# Editing a nanobody against a RelE/ParE family toxin

A protein surface that mixes hydrocarbon side chains with charged ones poses two problems at once: a binder has to cover the nonpolar parts, and it has to replace the water it strips from the polar ones. The surface here is a largely helical face of a type II toxin-antitoxin system RelE/ParE family toxin from Gemmataceae, and the binder is a 114-residue nanobody. All structures and binding outcomes are computed, and none has been measured.

Target sequence: MAPERTIHKSEVATADLTELADHFLERAGPAVALRFLDAAEHAFEQLVAMPRIGAVLGLDELPYEDIRRWQIDGFGRLMILYREVADGVEVIRVLHAARDIPAVLRTVPA

Starting nanobody: QVQLVESGGGLVQAGGSLRLSCAASGSISIWRFLGWYRQAPGKQRELVAAIFKFFPDLYADSVKGRFTLSRDNAKNTVYLQMNSLKPEDTAVYYCNVNDRPDYWGQGTQVTVSS

Predicted complex (target, then binder):
Amino acid sequence: MAPERTIHKSEVATADLTELADHFLERAGPAVALRFLDAAEHAFEQLVAMPRIGAVLGLDELPYEDIRRWQIDGFGRLMILYREVADGVEVIRVLHAARDIPAVLRTVPA
Amino acid sequence: QVQLVESGGGLVQAGGSLRLSCAASGSISIWRFLGWYRQAPGKQRELVAAIFKFFPDLYADSVKGRFTLSRDNAKNTVYLQMNSLKPEDTAVYYCNVNDRPDYWGQGTQVTVSS
């Protein structure tokens, strides 16, 4: 019997998701906000099923060596930054792909 | 092939409360989300609230703080607790999973009198 995998979200990742959902709700209405959340849920299901599906970012500093990225289908500029953990995945950030990823990661308190 | 049945609507005075139920024929834990929608006469159907597997509940701005989602996985039922009801909340309320247009039920009428 396979163990059940789970999604762990950092405080910053939870804030990222909330801010994005609120942005879509306010700017584009409930239908687009719902499509975003549905697409993000689908992405999270993919990560739980296959934690190594995302490409490694390739950062060479701890604790970021094992961070992977995965795109949210239908919202191609948005990506999930995450790592594999013992019982699933830990979502670090959800943010726009054009951002300076190393700089953004360093703004999270140590 | 998912069957969803809405219930719990009725007539209530402004400021009152109702609890709507969305009973499902299958496990609700396998869905990405379940949404409550409403449609007033002459208006488009609009999202009111949604419950997700991995995210916090989503609420339309017009109902935040007044409406609360909950679920009972053993009964395959999602509830919408509606408090501080206003005449503007008058509508037929529907539930649906993954925003699937082919699976809309009859809905449940909510009428809020002033």

Residues are numbered sequentially along each chain, not by an antibody scheme. Every edit is in the binder, and each mutant is built on the running best and compared with it. The first running best is the starting nanobody, which cannot be placed reliably on the target, so its residues have no assignable contacts.

## The CDR2 loop

F52L+F54L+F55G strips three aromatic rings, none with a known partner, from CDR2. Adding these edits to the binder should make binding weaker. The mutant cannot be placed reliably either, so contacts offer no explanation.

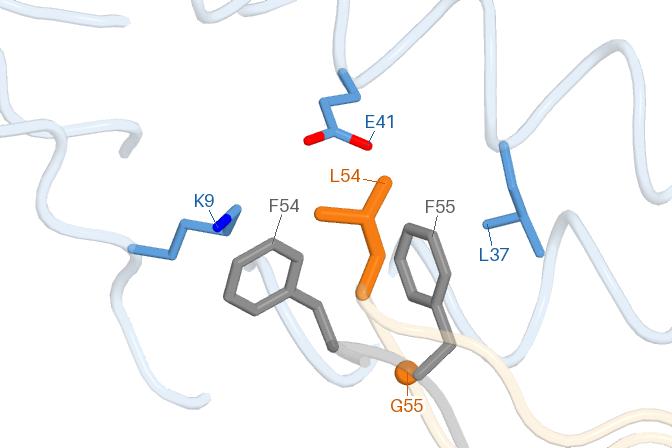
F54L and F55G near target K9, L37 and E41, with the old binder laid onto the new pose and the old side chains in gray, the new in orange and target residues in blue. The close-ups each come from a single predicted structure, whose polar contacts are dashed; the text follows the consensus of the predictions, so the two can differ.

F52W+F55Y+L58W enlarges three side chains in the same loop. In this model, the edits appear to leave the binder no better or worse at binding the target. Extra aromatic bulk does not settle its position, and the start remains the running best.

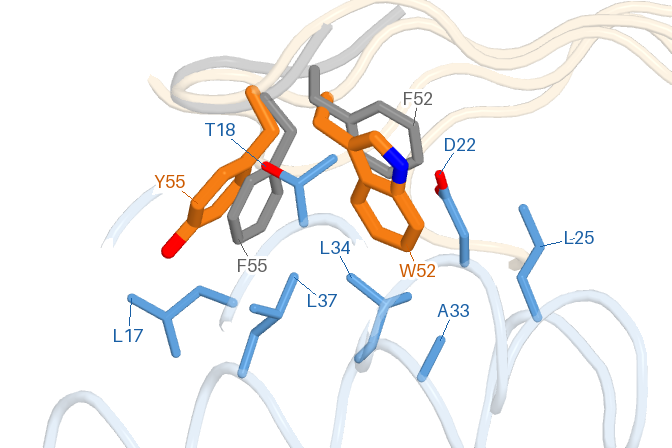
F55Y and F52W near target L17, L25, L34 and L37, with the old binder laid onto the new pose.

F52M exchanges a rigid ring for a flexible, sulfur-containing chain. Predicted binding to the target shows a loss relative to the running best. With neither binder securely docked, the loss cannot be traced to a contact.

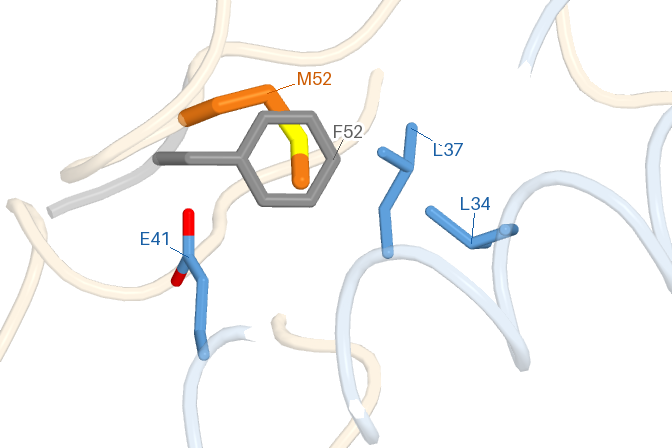
F52M with target L34, L37 and E41.

F52S+K53P+Y59S removes two rings and a positive charge. The edits leave the modelled hold on the target looser. Proline also restricts the backbone and could distort the loop, but the placement is too uncertain to test that idea.

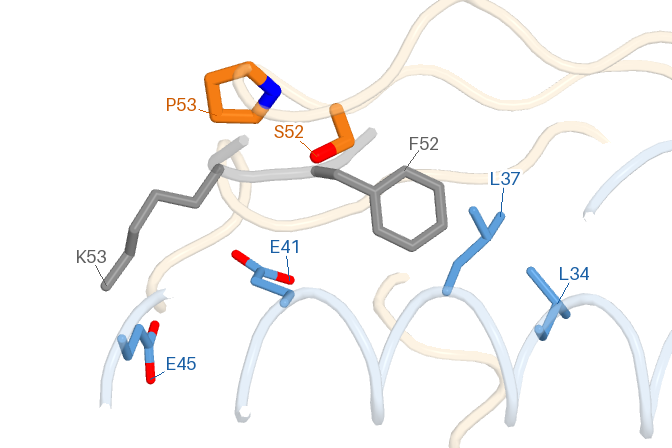
F52S and K53P with target L34, L37, E41 and E45.

## CDR1 and its CDR2 neighbours

F33N puts a small polar amide in place of a CDR1 ring. With the binder so modified, its predicted affinity for the target holds steady. The edit is not kept, and parity between two poorly placed binders says little about what this position needs.

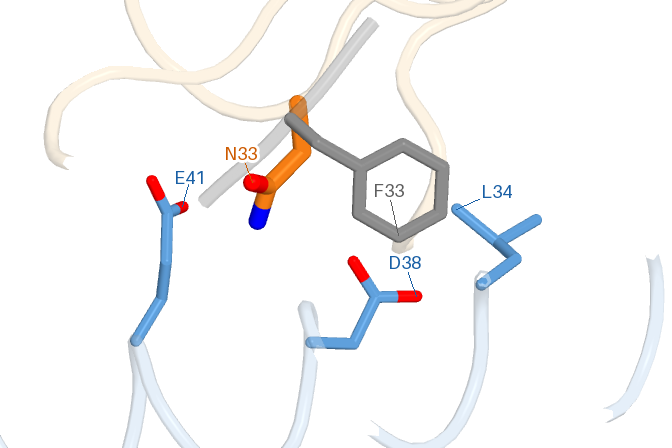
F33N with target L34, D38 and E41.

R32V replaces the adjacent long, positive side chain with a short nonpolar one. This mutant is predicted to bind the target more loosely. Either lost charge or lost reach could matter, though no dependable contacts emerge.

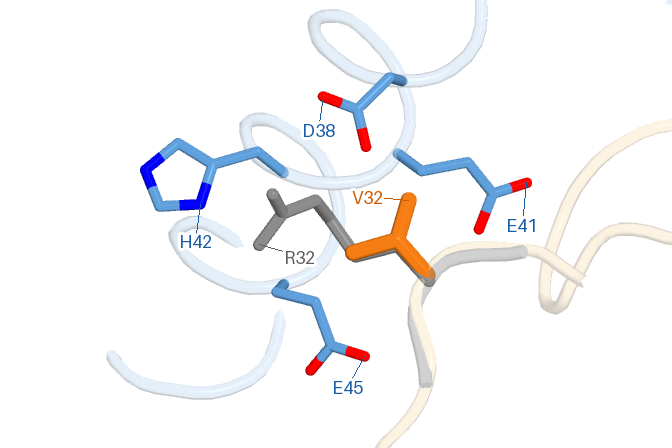
R32V with target D38, E41, H42 and E45.

R32D reverses the charge at that position. Adding it to the binder should make binding weaker. Repulsion from acidic target residues is conceivable, but neutral valine also loses, so the absence of arginine is the simpler inference.

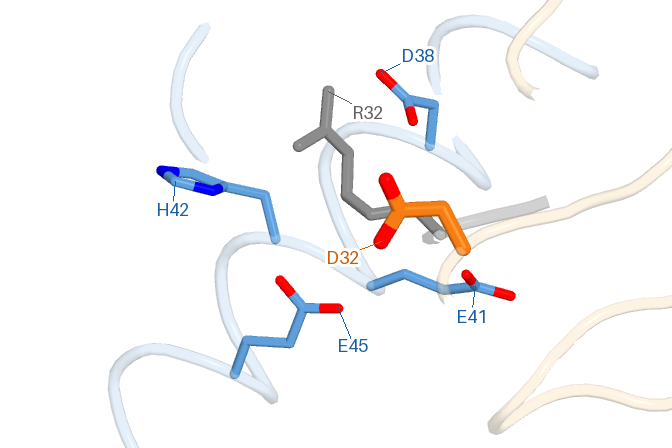
R32D with target D38, E41, H42 and E45.

F54G+L58V+Y59T shortens three CDR2 side chains whose partners are unknown. In this model, the edits appear to leave the binder worse at binding the target. The docking remains ambiguous and gives no reason.

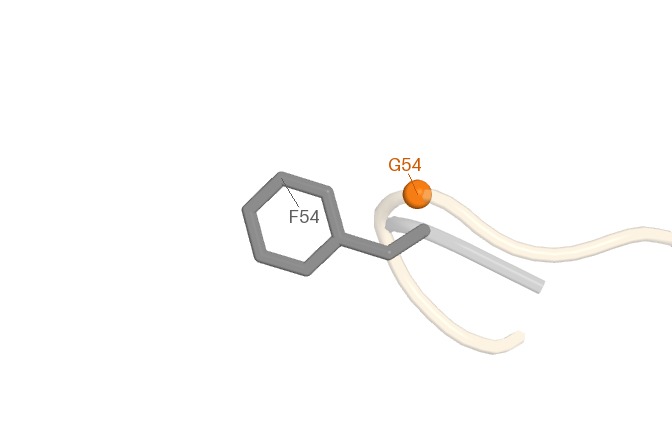
F54G, with the old binder laid onto the new pose and no target residue close enough to be drawn.

R32E offers a negative charge on a longer side chain than aspartate. The computed result for binding is a loss relative to the running best. The complex is still undefined, but all three replacements are consistent with a preference for arginine here.

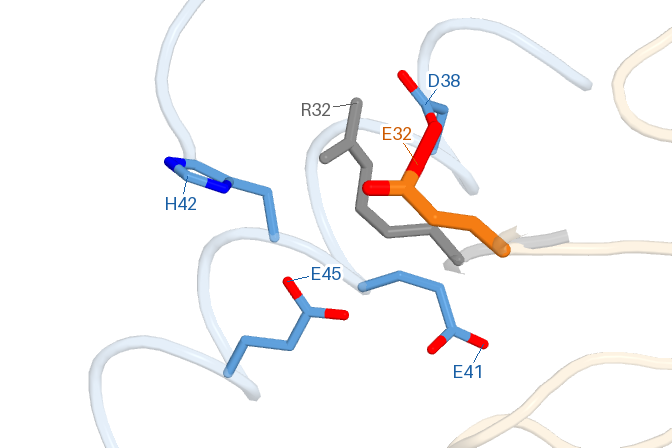
R32E with target D38, E41, H42 and E45.

F33N+F52Y+F54Y combines the CDR1 asparagine with hydroxyl groups on two CDR2 rings. The predicted hold on the target is looser. Because F33N alone makes little difference, the tyrosines may be responsible, although no reliable structure supports this.

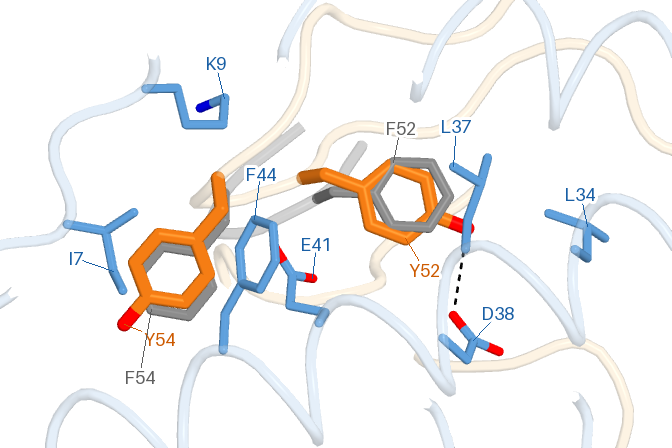
F54Y and F52Y with target I7, K9, L37, E41 and F44.

F52D+L58Y brings an acid and a phenol into two nonpolar CDR2 positions. Modelled affinity for the target falls. There are no trustworthy contacts to account for it, and the starting nanobody is still the running best.

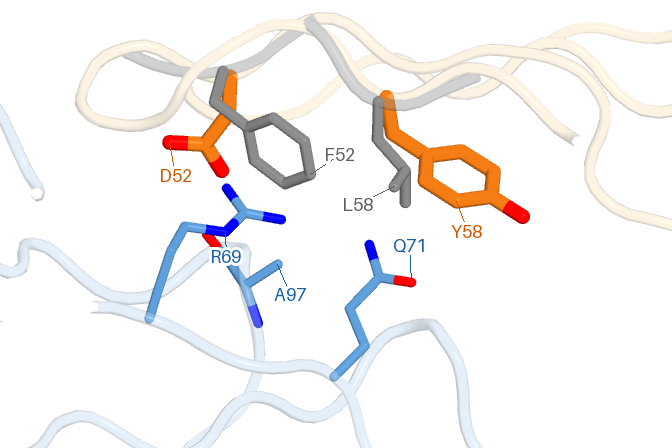
F52D and L58Y near target R69, Q71 and A97, with the old binder laid onto the new pose.

## The middle of CDR2 and the flanking charges

F55G+P56L changes two adjacent residues, neither with an established contact. This mutant is predicted to bind the target more tightly and becomes the running best.

The binder now has a defined position. Its L56 rests against target L17 and L37, while its G55 makes no consistent contact. Leucine suits that nonpolar patch, and exchanging proline for leucine beside a glycine probably lets the loop bend in new ways. The two edits cannot be credited separately, and F55G also appears in the first mutant, which loses.

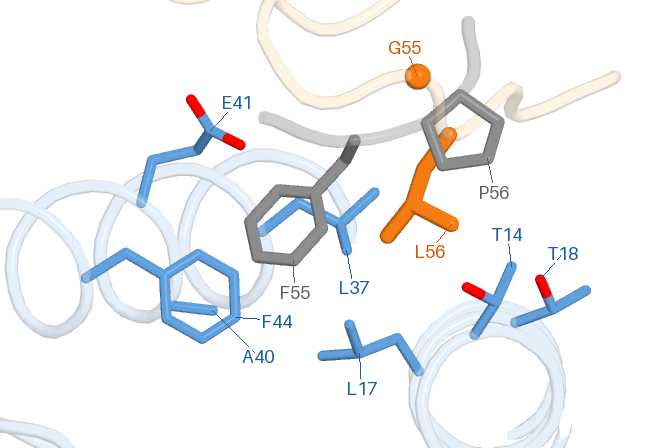
F55G and P56L with target L17, L37, E41 and F44.

R32Q+F54V alters two residues whose partners can now be seen. Binder R32 lies against target D38 and forms a salt bridge with it. Binder F54 contacts target I7, E41 and F44, and its backbone hydrogen-bonds to target K9 and E41. Adding these edits should make binding far weaker, so they are not kept.

The defined placement disappears. Glutamine cannot form the salt bridge, which would fit the earlier losses at position 32. Valine, branched next to the backbone, may also disturb the loop, and the two effects are not separable.

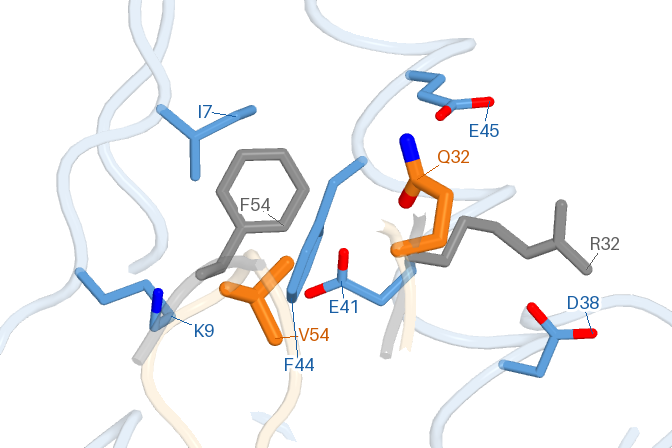
F54V and R32Q near target I7, D38, E41 and F44, with the mutant laid onto the earlier design's pose.

F54L by itself replaces the ring that meets target I7, E41 and F44 with a smaller aliphatic side chain. In this model, the edit appears to leave the binder far better at binding the target, and it is carried forward.

Binder L54 gives up the contacts with target I7 and F44 and the hydrogen bond to K9, but keeps both its contact and its backbone hydrogen bond with E41. The backbones of binder G55 and L56 now bond to target E41 too. Leucine probably lets the loop close around the carboxylate, which is well suited to accepting bonds from a row of backbone NH groups. The first mutant contains F54L without benefit, but it also carries F52L and retains P56, which has no NH to donate.

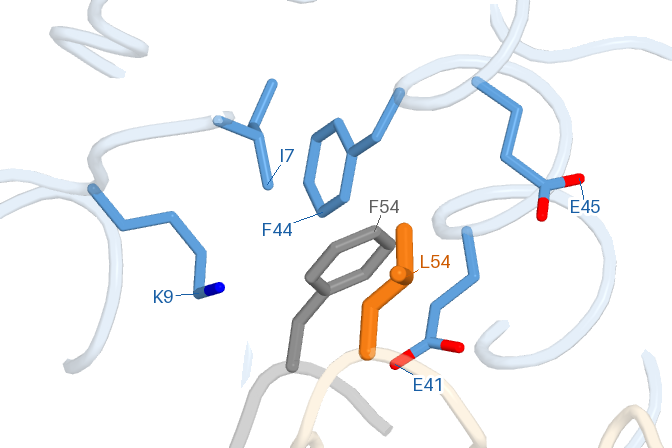
F54L with target I7, K9, E41, F44 and E45.

F52M+K53R+D57L changes the residues on either side of that segment. Binder F52 lies across target L34, L37, D38 and E41. Binder K53 has a backbone hydrogen bond to target E41 and a salt bridge to E45, and binder D57 only grazes target L37. Predicted binding shows a gain over the running best, and all three edits are kept.

Binder R53 preserves both of the lysine's interactions, and L57 remains marginal. M52 keeps the phenylalanine's partners except target L34, which also loses its contact with binder framework residue L47. These contacts do not explain the gain. Removing an acid from a loop that faces acidic residues may help, but no edit is isolated here, and F52M alone is unfavorable in the starting binder.

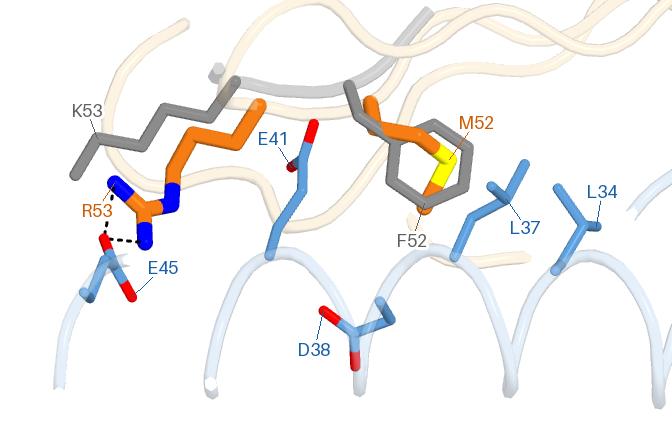
F52M and K53R with target L34, L37, D38, E41 and E45.

R53L+L54P changes two residues whose backbones bond to target E41. Binder R53 also pairs with target E45, and binder L54 now leans on both glutamates. The edits leave the modelled hold on the target far looser and are discarded.

The binder can no longer be placed with confidence. Leucine cannot form the salt bridge, and proline removes a backbone donor while constraining the loop. Either could plausibly undo the fit.

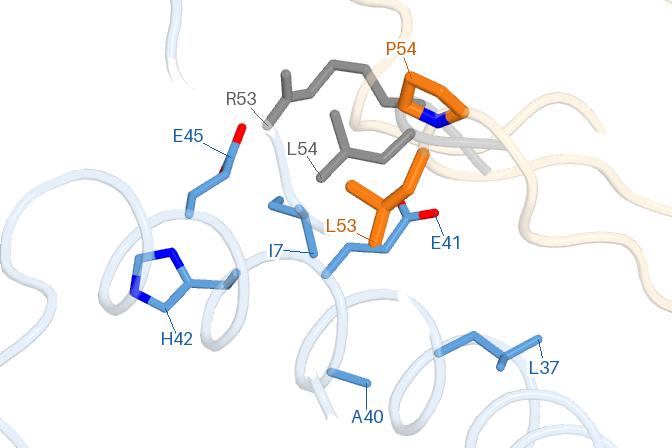
L54P and R53L near target L37, E41, H42 and E45, with the mutant laid onto the earlier design's pose.

## The complete interface

The best design overall carries F52M+K53R+F54L+F55G+P56L+D57L, all in CDR2. It is predicted to bind far better than the start and has a well-defined modelled interface.

Final nanobody: QVQLVESGGGLVQAGGSLRLSCAASGSISIWRFLGWYRQAPGKQRELVAAIMRLGLLLYADSVKGRFTLSRDNAKNTVYLQMNSLKPEDTAVYYCNVNDRPDYWGQGTQVTVSS

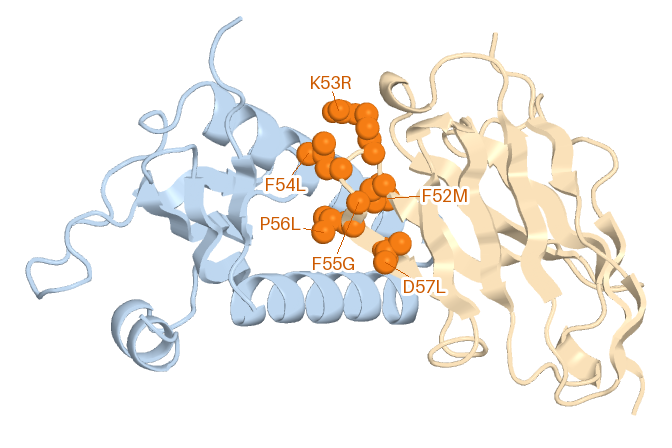
The whole final complex, with the target in pale blue, the binder in pale orange and the side chains that differ from the start as orange spheres.

The predictions favor a loop that wraps target E41 in backbone hydrogen bonds, here from binder positions 53 through 56. Leucine at 54 has the clearest support, in a loop that already has glycine at 55 and leucine at 56. Positive side chains serve the surrounding acids: binder R32 pairs with target D38, R53 with E45, and framework K64 with D22. Lysine also makes the bridge from position 53, while position 64 is untested.

Nonpolar side chains cover the rest. Binder L56 meets target K9, L17, L37 and E41, and binder M52 meets target L37, D38 and E41. Binder L58 covers target A21, L25, A33 and L34, while binder F33 touches target L34 and binder L47 touches target P30.

The predictions argue against replacing R32 and, less directly because the edits come in combination, against neutralizing position 53 or placing proline in the segment that surrounds target E41. Extra aromatic bulk brings no predicted benefit where it is tried. This target appears to want an accessible loop backbone, flanked by positive charges and supported by mostly aliphatic side chains.